# Side-chain requirements of a minibinder against Immunity protein 35

The target was Immunity protein 35 from Thermomonosporaceae, represented by a sequence that may be a single domain of the protein.

Target sequence: MMRWADITGGAMGTQASTMQVELEERRARLLRLRYELRRLGLRVRVRKPRNGRWCLRIRHNGWSETVLCAGADGVYAYVTAHGRLLGTTAEPRYVAQLLLWMVERRRR

The binder was an 82-residue miniprotein that met the target mainly through its first helix, its second and third strands, and nearby loops.

Starting binder sequence: MSRRARRLVRELRRRLRRAARRLGREEFLEEARKLMVEYARKESGKASPEDVSVSSSGSLLHLGVEGSPEGEFYFPYDFPEQ

Here is the predicted structure of the unmutated complex.
Amino acid sequence: MMRWADITGGAMGTQASTMQVELEERRARLLRLRYELRRLGLRVRVRKPRNGRWCLRIRHNGWSETVLCAGADGVYAYVTAHGRLLGTTAEPRYVAQLLLWMVERRRR
Amino acid sequence: MSRRARRLVRELRRRLRRAARRLGREEFLEEARKLMVEYARKESGKASPEDVSVSSSGSLLHLGVEGSPEGEFYFPYDFPEQ
Repeated sequence: MMRWADITGGAMGTQASTMQVELEERRARLLRLRYELRRLGLRVRVRKPRNGRWCLRIRHNGWSETVLCAGADGVYAYVTAHGRLLGTTAEPRYVAQLLLWMVERRRR
Repeated sequence: MSRRARRLVRELRRRLRRAARRLGREEFLEEARKLMVEYARKESGKASPEDVSVSSSGSLLHLGVEGSPEGEFYFPYDFPEQ
């Protein structure tokens, strides 16, 4: 059982980051998750809606899920669009397996 | 989660995103507390400001209601520089 406090360790980055750098870091982490999800056979897209954040969409048996990446200064997490924490971006394979489990338990 | 609860969470998320675009960090966290209290009252009917937790770390907003695992949310946000 993992909490955000356990992930961050309480320490944050000591270097300033621009908004553009943070957007690119979040995108990269969603692309890593996309790779792992596609390996597991899921239909996945990464996109940025106009005036929105980079997001990852999963479609499976009529079910869809939206995943976002949040964080800064090298410490990032995957969360669902409705606010549930999935895990650290340091473990994209684990998060992909969790998402697979979640979508397989859902009925269309 | 019920259809009503999903609607309330979507509204909470929308209001938080708009506030984050307008407000600096400290002002935003105060507004987020108010919005979370409003959400909790609509969801359960019994919430006071002391029952709500609001904190942020690394562009992740953490919201919670004491004693309610279903009232815990993590939303990404970006603060304006001003």

The site on the target combined a largely nonpolar strand surface (L68, A70, G71, A72, A77 and V79) with a loop running from A81 to L85. Target residues W4, T18 and M19 also belonged to it, as did two positively charged residues, R26 and R53. All structures and outcomes reported here are computed predictions, plausible but untested by experiment.

Each variant was compared with the current lead, initially the starting design. Mutated positions always belong to the binder.

## The third strand and the adjoining loop

The first variant carried D78L. In the loop after the third strand, binder D78 formed salt bridges with target R26 and R53 and rested against target M19. With leucine, the modelled interface deteriorated, and the binder could not be placed reliably. Leucine is similar to aspartate in shape but uncharged, so it probably left both arginines without their partner.

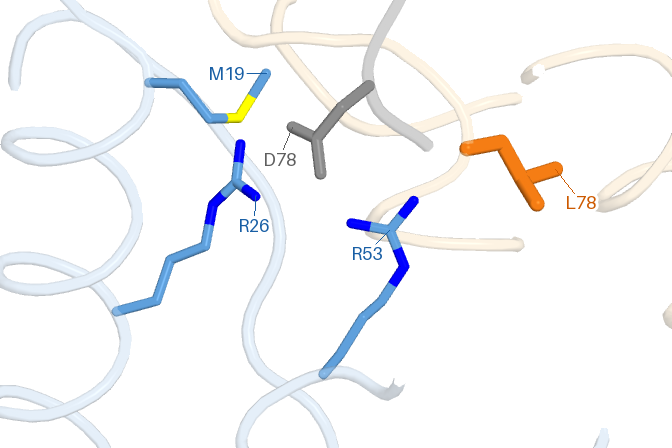
D78L is overlaid on the earlier pose near target M19, R26 and R53, with the old side chain in gray, the new one in orange and target residues in blue. Each close-up shows one of several predicted models, with close polar atoms joined by dashes; the text counts only contacts that most of the models share.

D78W exchanged the same bridging aspartate for a large aromatic residue. The modelled interface deteriorated, leaving no dependable binding geometry. Together, the two mutations suggested that extra nonpolar surface near target M19 was no substitute for a negative charge beside the arginines.

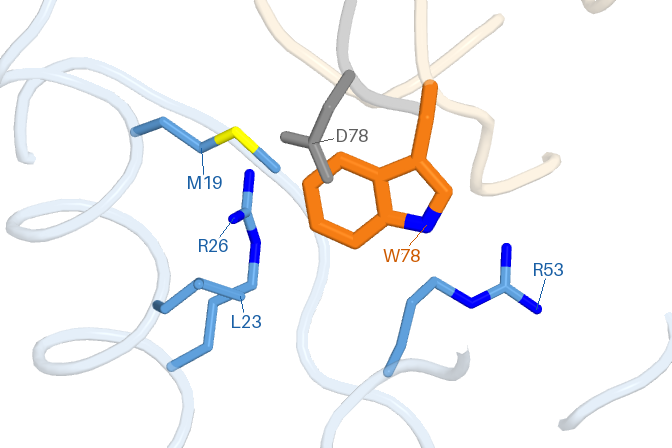
D78W is shown with target M19, L23, R26 and R53.

In the third strand, F73V shortened a side chain that only grazed target H82, G83 and R84. This mutation caused the modelled interface to deteriorate, and the binder's position became uncertain. Such light contacts did not explain the result, although the ring may have supported the binder's own fold.

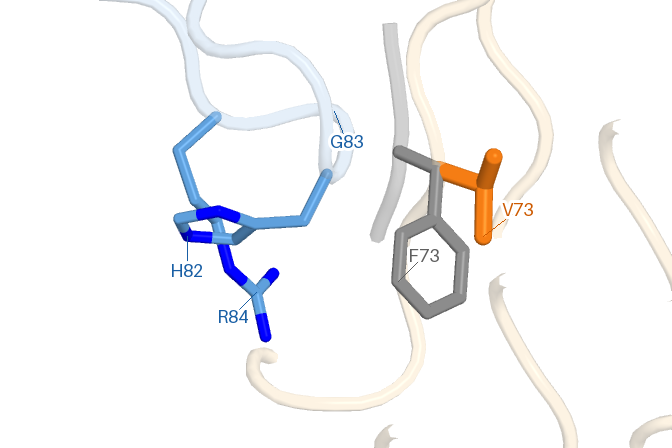
F73V is superimposed on the earlier pose beside target H82, G83 and R84.

P76E introduced an acid where binder P76 nestled against target R53, L68, A70 and V79. The modelled interface deteriorated, and no clear docking arrangement emerged. Despite the nearby arginine, this patch was mostly hydrophobic, and burying a carboxylate there would probably cost more than a charge pair could return.

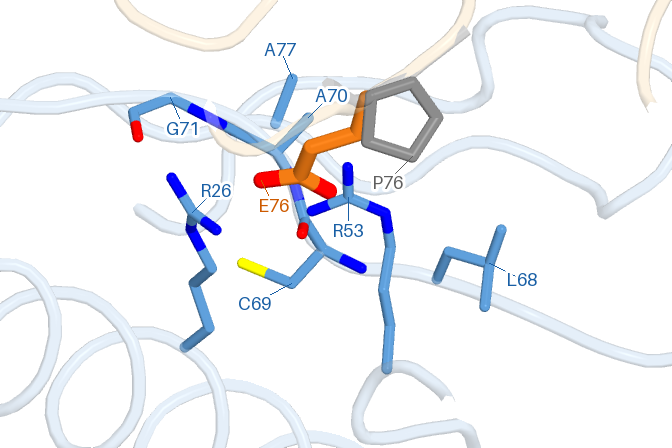
P76E is overlaid on the earlier pose among target residues including R26, R53, L68 and A70.

Y74Q replaced a tyrosine that lay against target W4 and L85 and shared a backbone hydrogen bond with target G83. The result was a deterioration of the modelled interface, with no trustworthy placement of the binder. Glutamine can form the same backbone bond, so loss of the aromatic ring was the likelier cause.

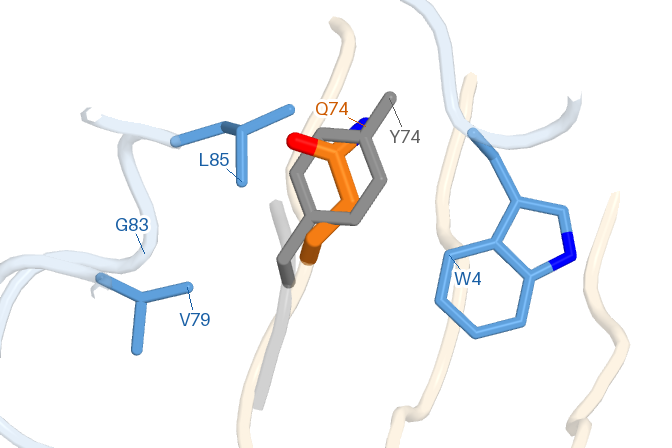
Y74Q is shown with target W4, V79, G83 and L85.

P76Y put an aromatic ring in place of the proline that contacted target R53, L68, A70 and V79. Here the modelled interface deteriorated, and the new contacts could not be assigned. Tyrosine offers ample nonpolar surface, but it may have been too bulky, and it lacks the backbone restraint of proline.

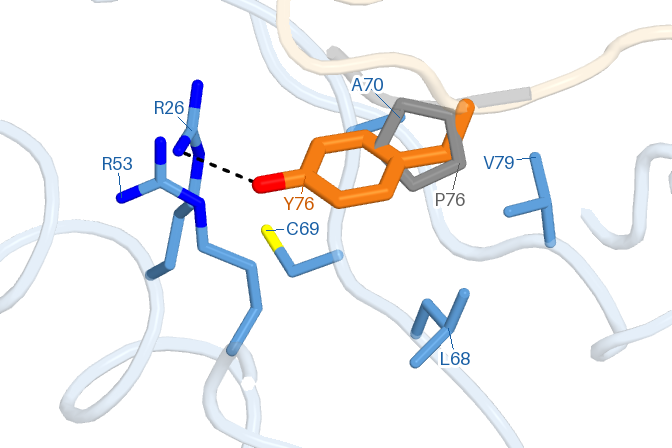
P76Y is shown among target residues including R53, L68, A70 and V79.

## The first helix

R17D reversed a charge in the binder's arginine-rich first helix, at a position that had no persistent contact with the target. The modelled interface improved greatly, and this variant became the current lead.

D17 made no persistent contact either. Elsewhere, binder F73 settled against target G83, while binder P76 lost its packing with target A70. These small shifts did not account for so large a gain. One plausible explanation was electrostatic: a less positive helix should be repelled less by a site bearing arginines.

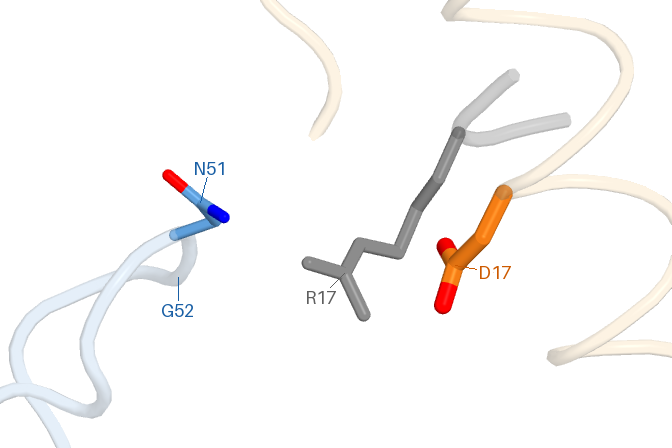
R17D is shown with target N51 and G52.

## The second and third strands and a neighbouring loop

With R17D retained, L60P altered a second-strand leucine that leaned on target W4 and A70. The modelled interface deteriorated sharply, and the complex had no well-defined arrangement. Proline lacks a backbone NH and often distorts strands, so it may have disturbed the binder's sheet as well as removing leucine's hydrophobic reach.

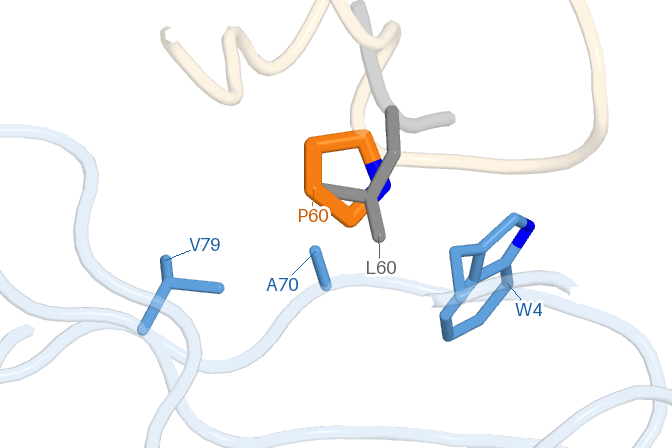
L60P is overlaid on the earlier pose near target W4, A70 and V79.

The next variant combined F73W and F75G in the third strand. In the current lead, binder F73 contacted target G83 and R84, and binder F75 contacted target H82 and G83. A large deterioration of the modelled interface followed, with no reliable view of the new contacts. Tryptophan may have crowded the target loop, while glycine removed a ring and probably loosened the strand, but the two effects could not be separated.

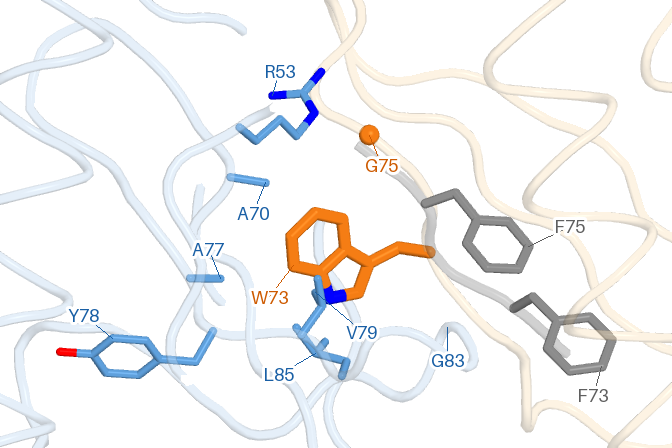
F73W and F75G are superimposed on the earlier pose with target residues including R53, V79, G83 and L85.

S59V changed the loop serine just before the second strand, which hydrogen-bonded to the backbone of target G71. The modelled interface deteriorated markedly, leaving the binder's orientation unresolved. Valine has no hydroxyl to offer a polar partner, and its branched side chain may have fitted poorly so close to the target backbone.

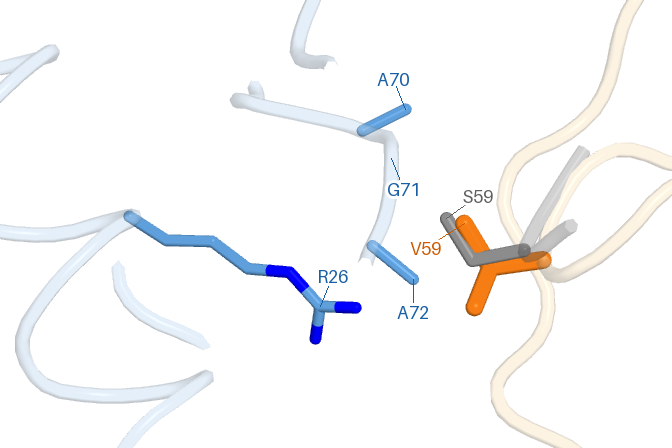
S59V is shown with target R26, A70, G71 and A72.

F75H, made on its own, replaced the phenyl ring lying against target H82 and G83 with an imidazole. The modelled interface deteriorated severely, and no convincing complex was obtained. Since histidine is smaller and more polar, the position appeared to need a substantial hydrophobic side chain, a reading consistent with the variant containing F75G.

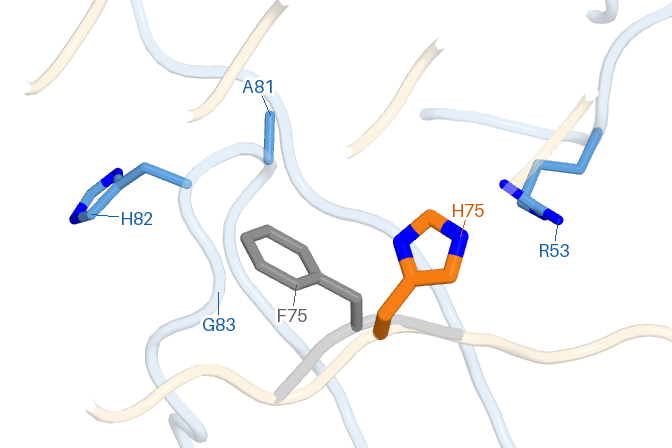
F75H is shown with target R53, A81, H82 and G83.

L60K placed a positive charge where binder L60 met target W4 and A70. With lysine, the modelled interface deteriorated greatly and the binding geometry was uncertain. A charged group would be poorly accommodated on this nonpolar surface and might be repelled by target R26. Loss of leucine's hydrophobic packing was a likely cause shared with L60P.

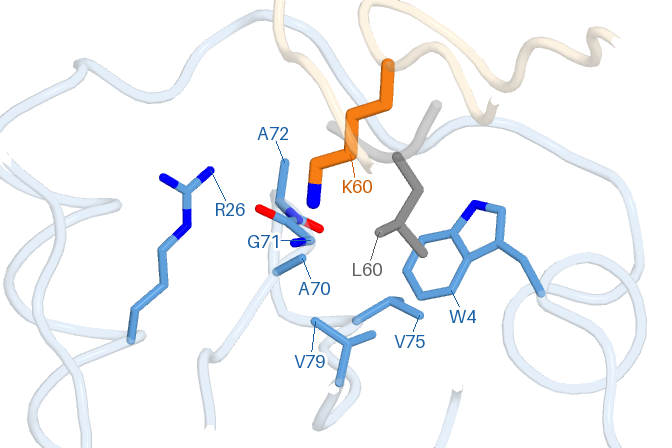
L60K is overlaid on the earlier pose among target residues including W4, R26, A70 and V79.

## The margins of the interface

Y77V reduced the size of a binder loop residue that only brushed target R53. The modelled interface improved, and the mutation joined R17D in the current lead.

V77 touched target R53 just as lightly, but contacts shifted elsewhere. Binder D17 now formed a salt bridge with that arginine, and binder S59 gained a backbone-to-backbone hydrogen bond with target G71. Against this, binder R13 came close to the like charge of target R53, binder L60 and Y74 lost their packing with target W4, and binder E70 lost its backbone hydrogen bond to target R84. The smaller residue may have let the binder reseat itself, with the new polar contacts outweighing these costs.

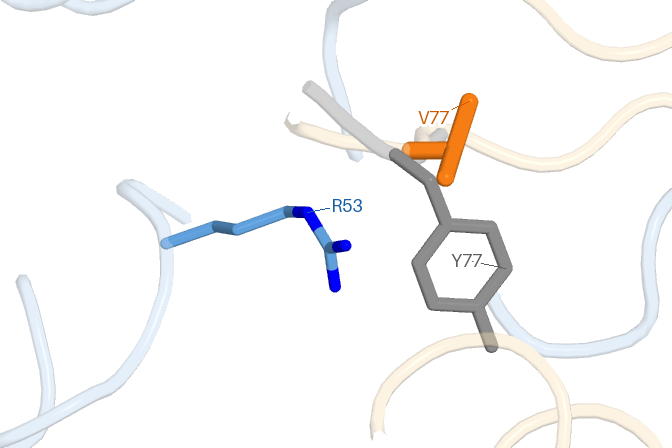
Y77V is shown beside target R53.

S57T and G64K were then introduced together. Binder S57, in the first strand, made only glancing contact with target G71, and binder G64, in the second, had no lasting contact with the target. The pair improved the modelled interface, and both mutations were carried into the current lead.

T57 lightly touched target W4, G71 and A72, K64 had no regular target partner, and binder L60 and Y74 regained their packing with target W4. Threonine suits strands better than serine, and lysine better than glycine, so a steadier sheet was a possible explanation. Neither mutation was tested alone, so neither could be credited individually.

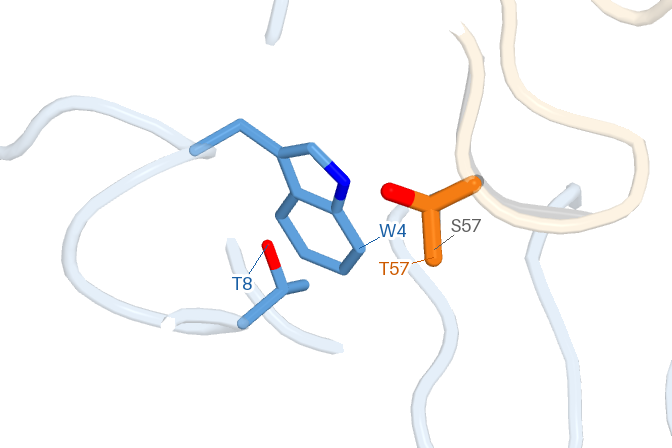
S57T is shown near target W4 and T8, with the old binder laid onto the new pose.

## The target-facing side of the third strand

Y74F removed the hydroxyl from the tyrosine that contacted target W4 and L85 and paired with the backbone of target G83. The modelled interface was essentially unchanged, and the current lead kept tyrosine. F74 preserved the backbone bond and the contact with target L85, although neither it nor binder L60 still packed against target W4. Taken with Y74Q, this implied that the ring mattered more than the hydroxyl or the tryptophan contacts.

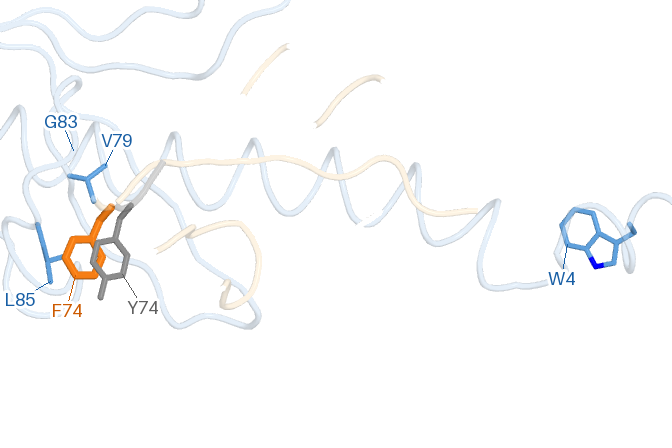
Y74F is shown with target W4, V79, G83 and L85.

P76I substituted a branched aliphatic residue for the proline, which in the current lead sat against target R53, L68, A70 and V79 and made a backbone hydrogen bond to that arginine. The modelled interface deteriorated steeply, and the binder could no longer be positioned with confidence. Acidic, aromatic and aliphatic replacements had all fared worse, suggesting that proline's compact ring and restricted backbone mattered beyond hydrophobicity alone.

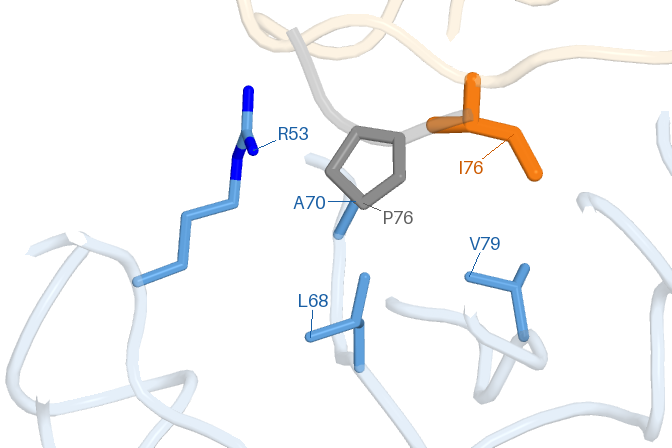
P76I is overlaid on the earlier pose near target R53, L68, A70 and V79.

## The interface as a whole

The best design overall carried R17D, S57T, G64K and Y77V. Its modelled interface was greatly improved over that of the starting design and was predicted with confidence.

Final binder sequence: MSRRARRLVRELRRRLDRAARRLGREEFLEEARKLMVEYARKESGKASPEDVSVSSTGSLLHLKVEGSPEGEFYFPVDFPEQ

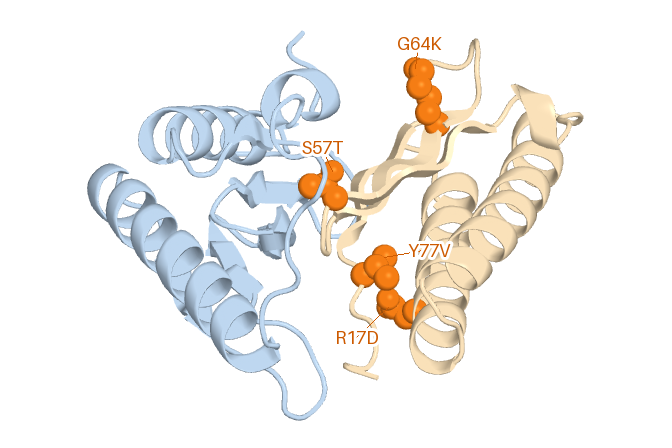
The final complex is shown with the target in pale blue, the binder in pale orange and the side chains that differ from the start as orange spheres.

The predictions favored a binder that presented hydrophobic side chains from well-ordered strands. Binder position 76 called for proline against target L68, A70 and V79, and position 60 for leucine near target A70. Along the target loop around G83, the preference was for phenylalanine at binder positions 73 and 75, with tyrosine or phenylalanine at 74 to cover target L85 alongside the backbone pairing.

Around this core, the predictions favored polar and charge complementarity: binder D78 bridging target R26 and R53, binder S59 hydrogen-bonding to target R26 and G71, and aspartate at binder position 17, which ultimately paired with target R53. At the margins, valine was preferred to tyrosine at binder position 77, and T57 and K64 were supported only as a pair. The changes they disfavored were nonpolar replacements for binder D78 or S59, charges at positions 60 or 76, proline at 60, larger residues at 76, and smaller or more polar side chains in place of the third strand's aromatic rings.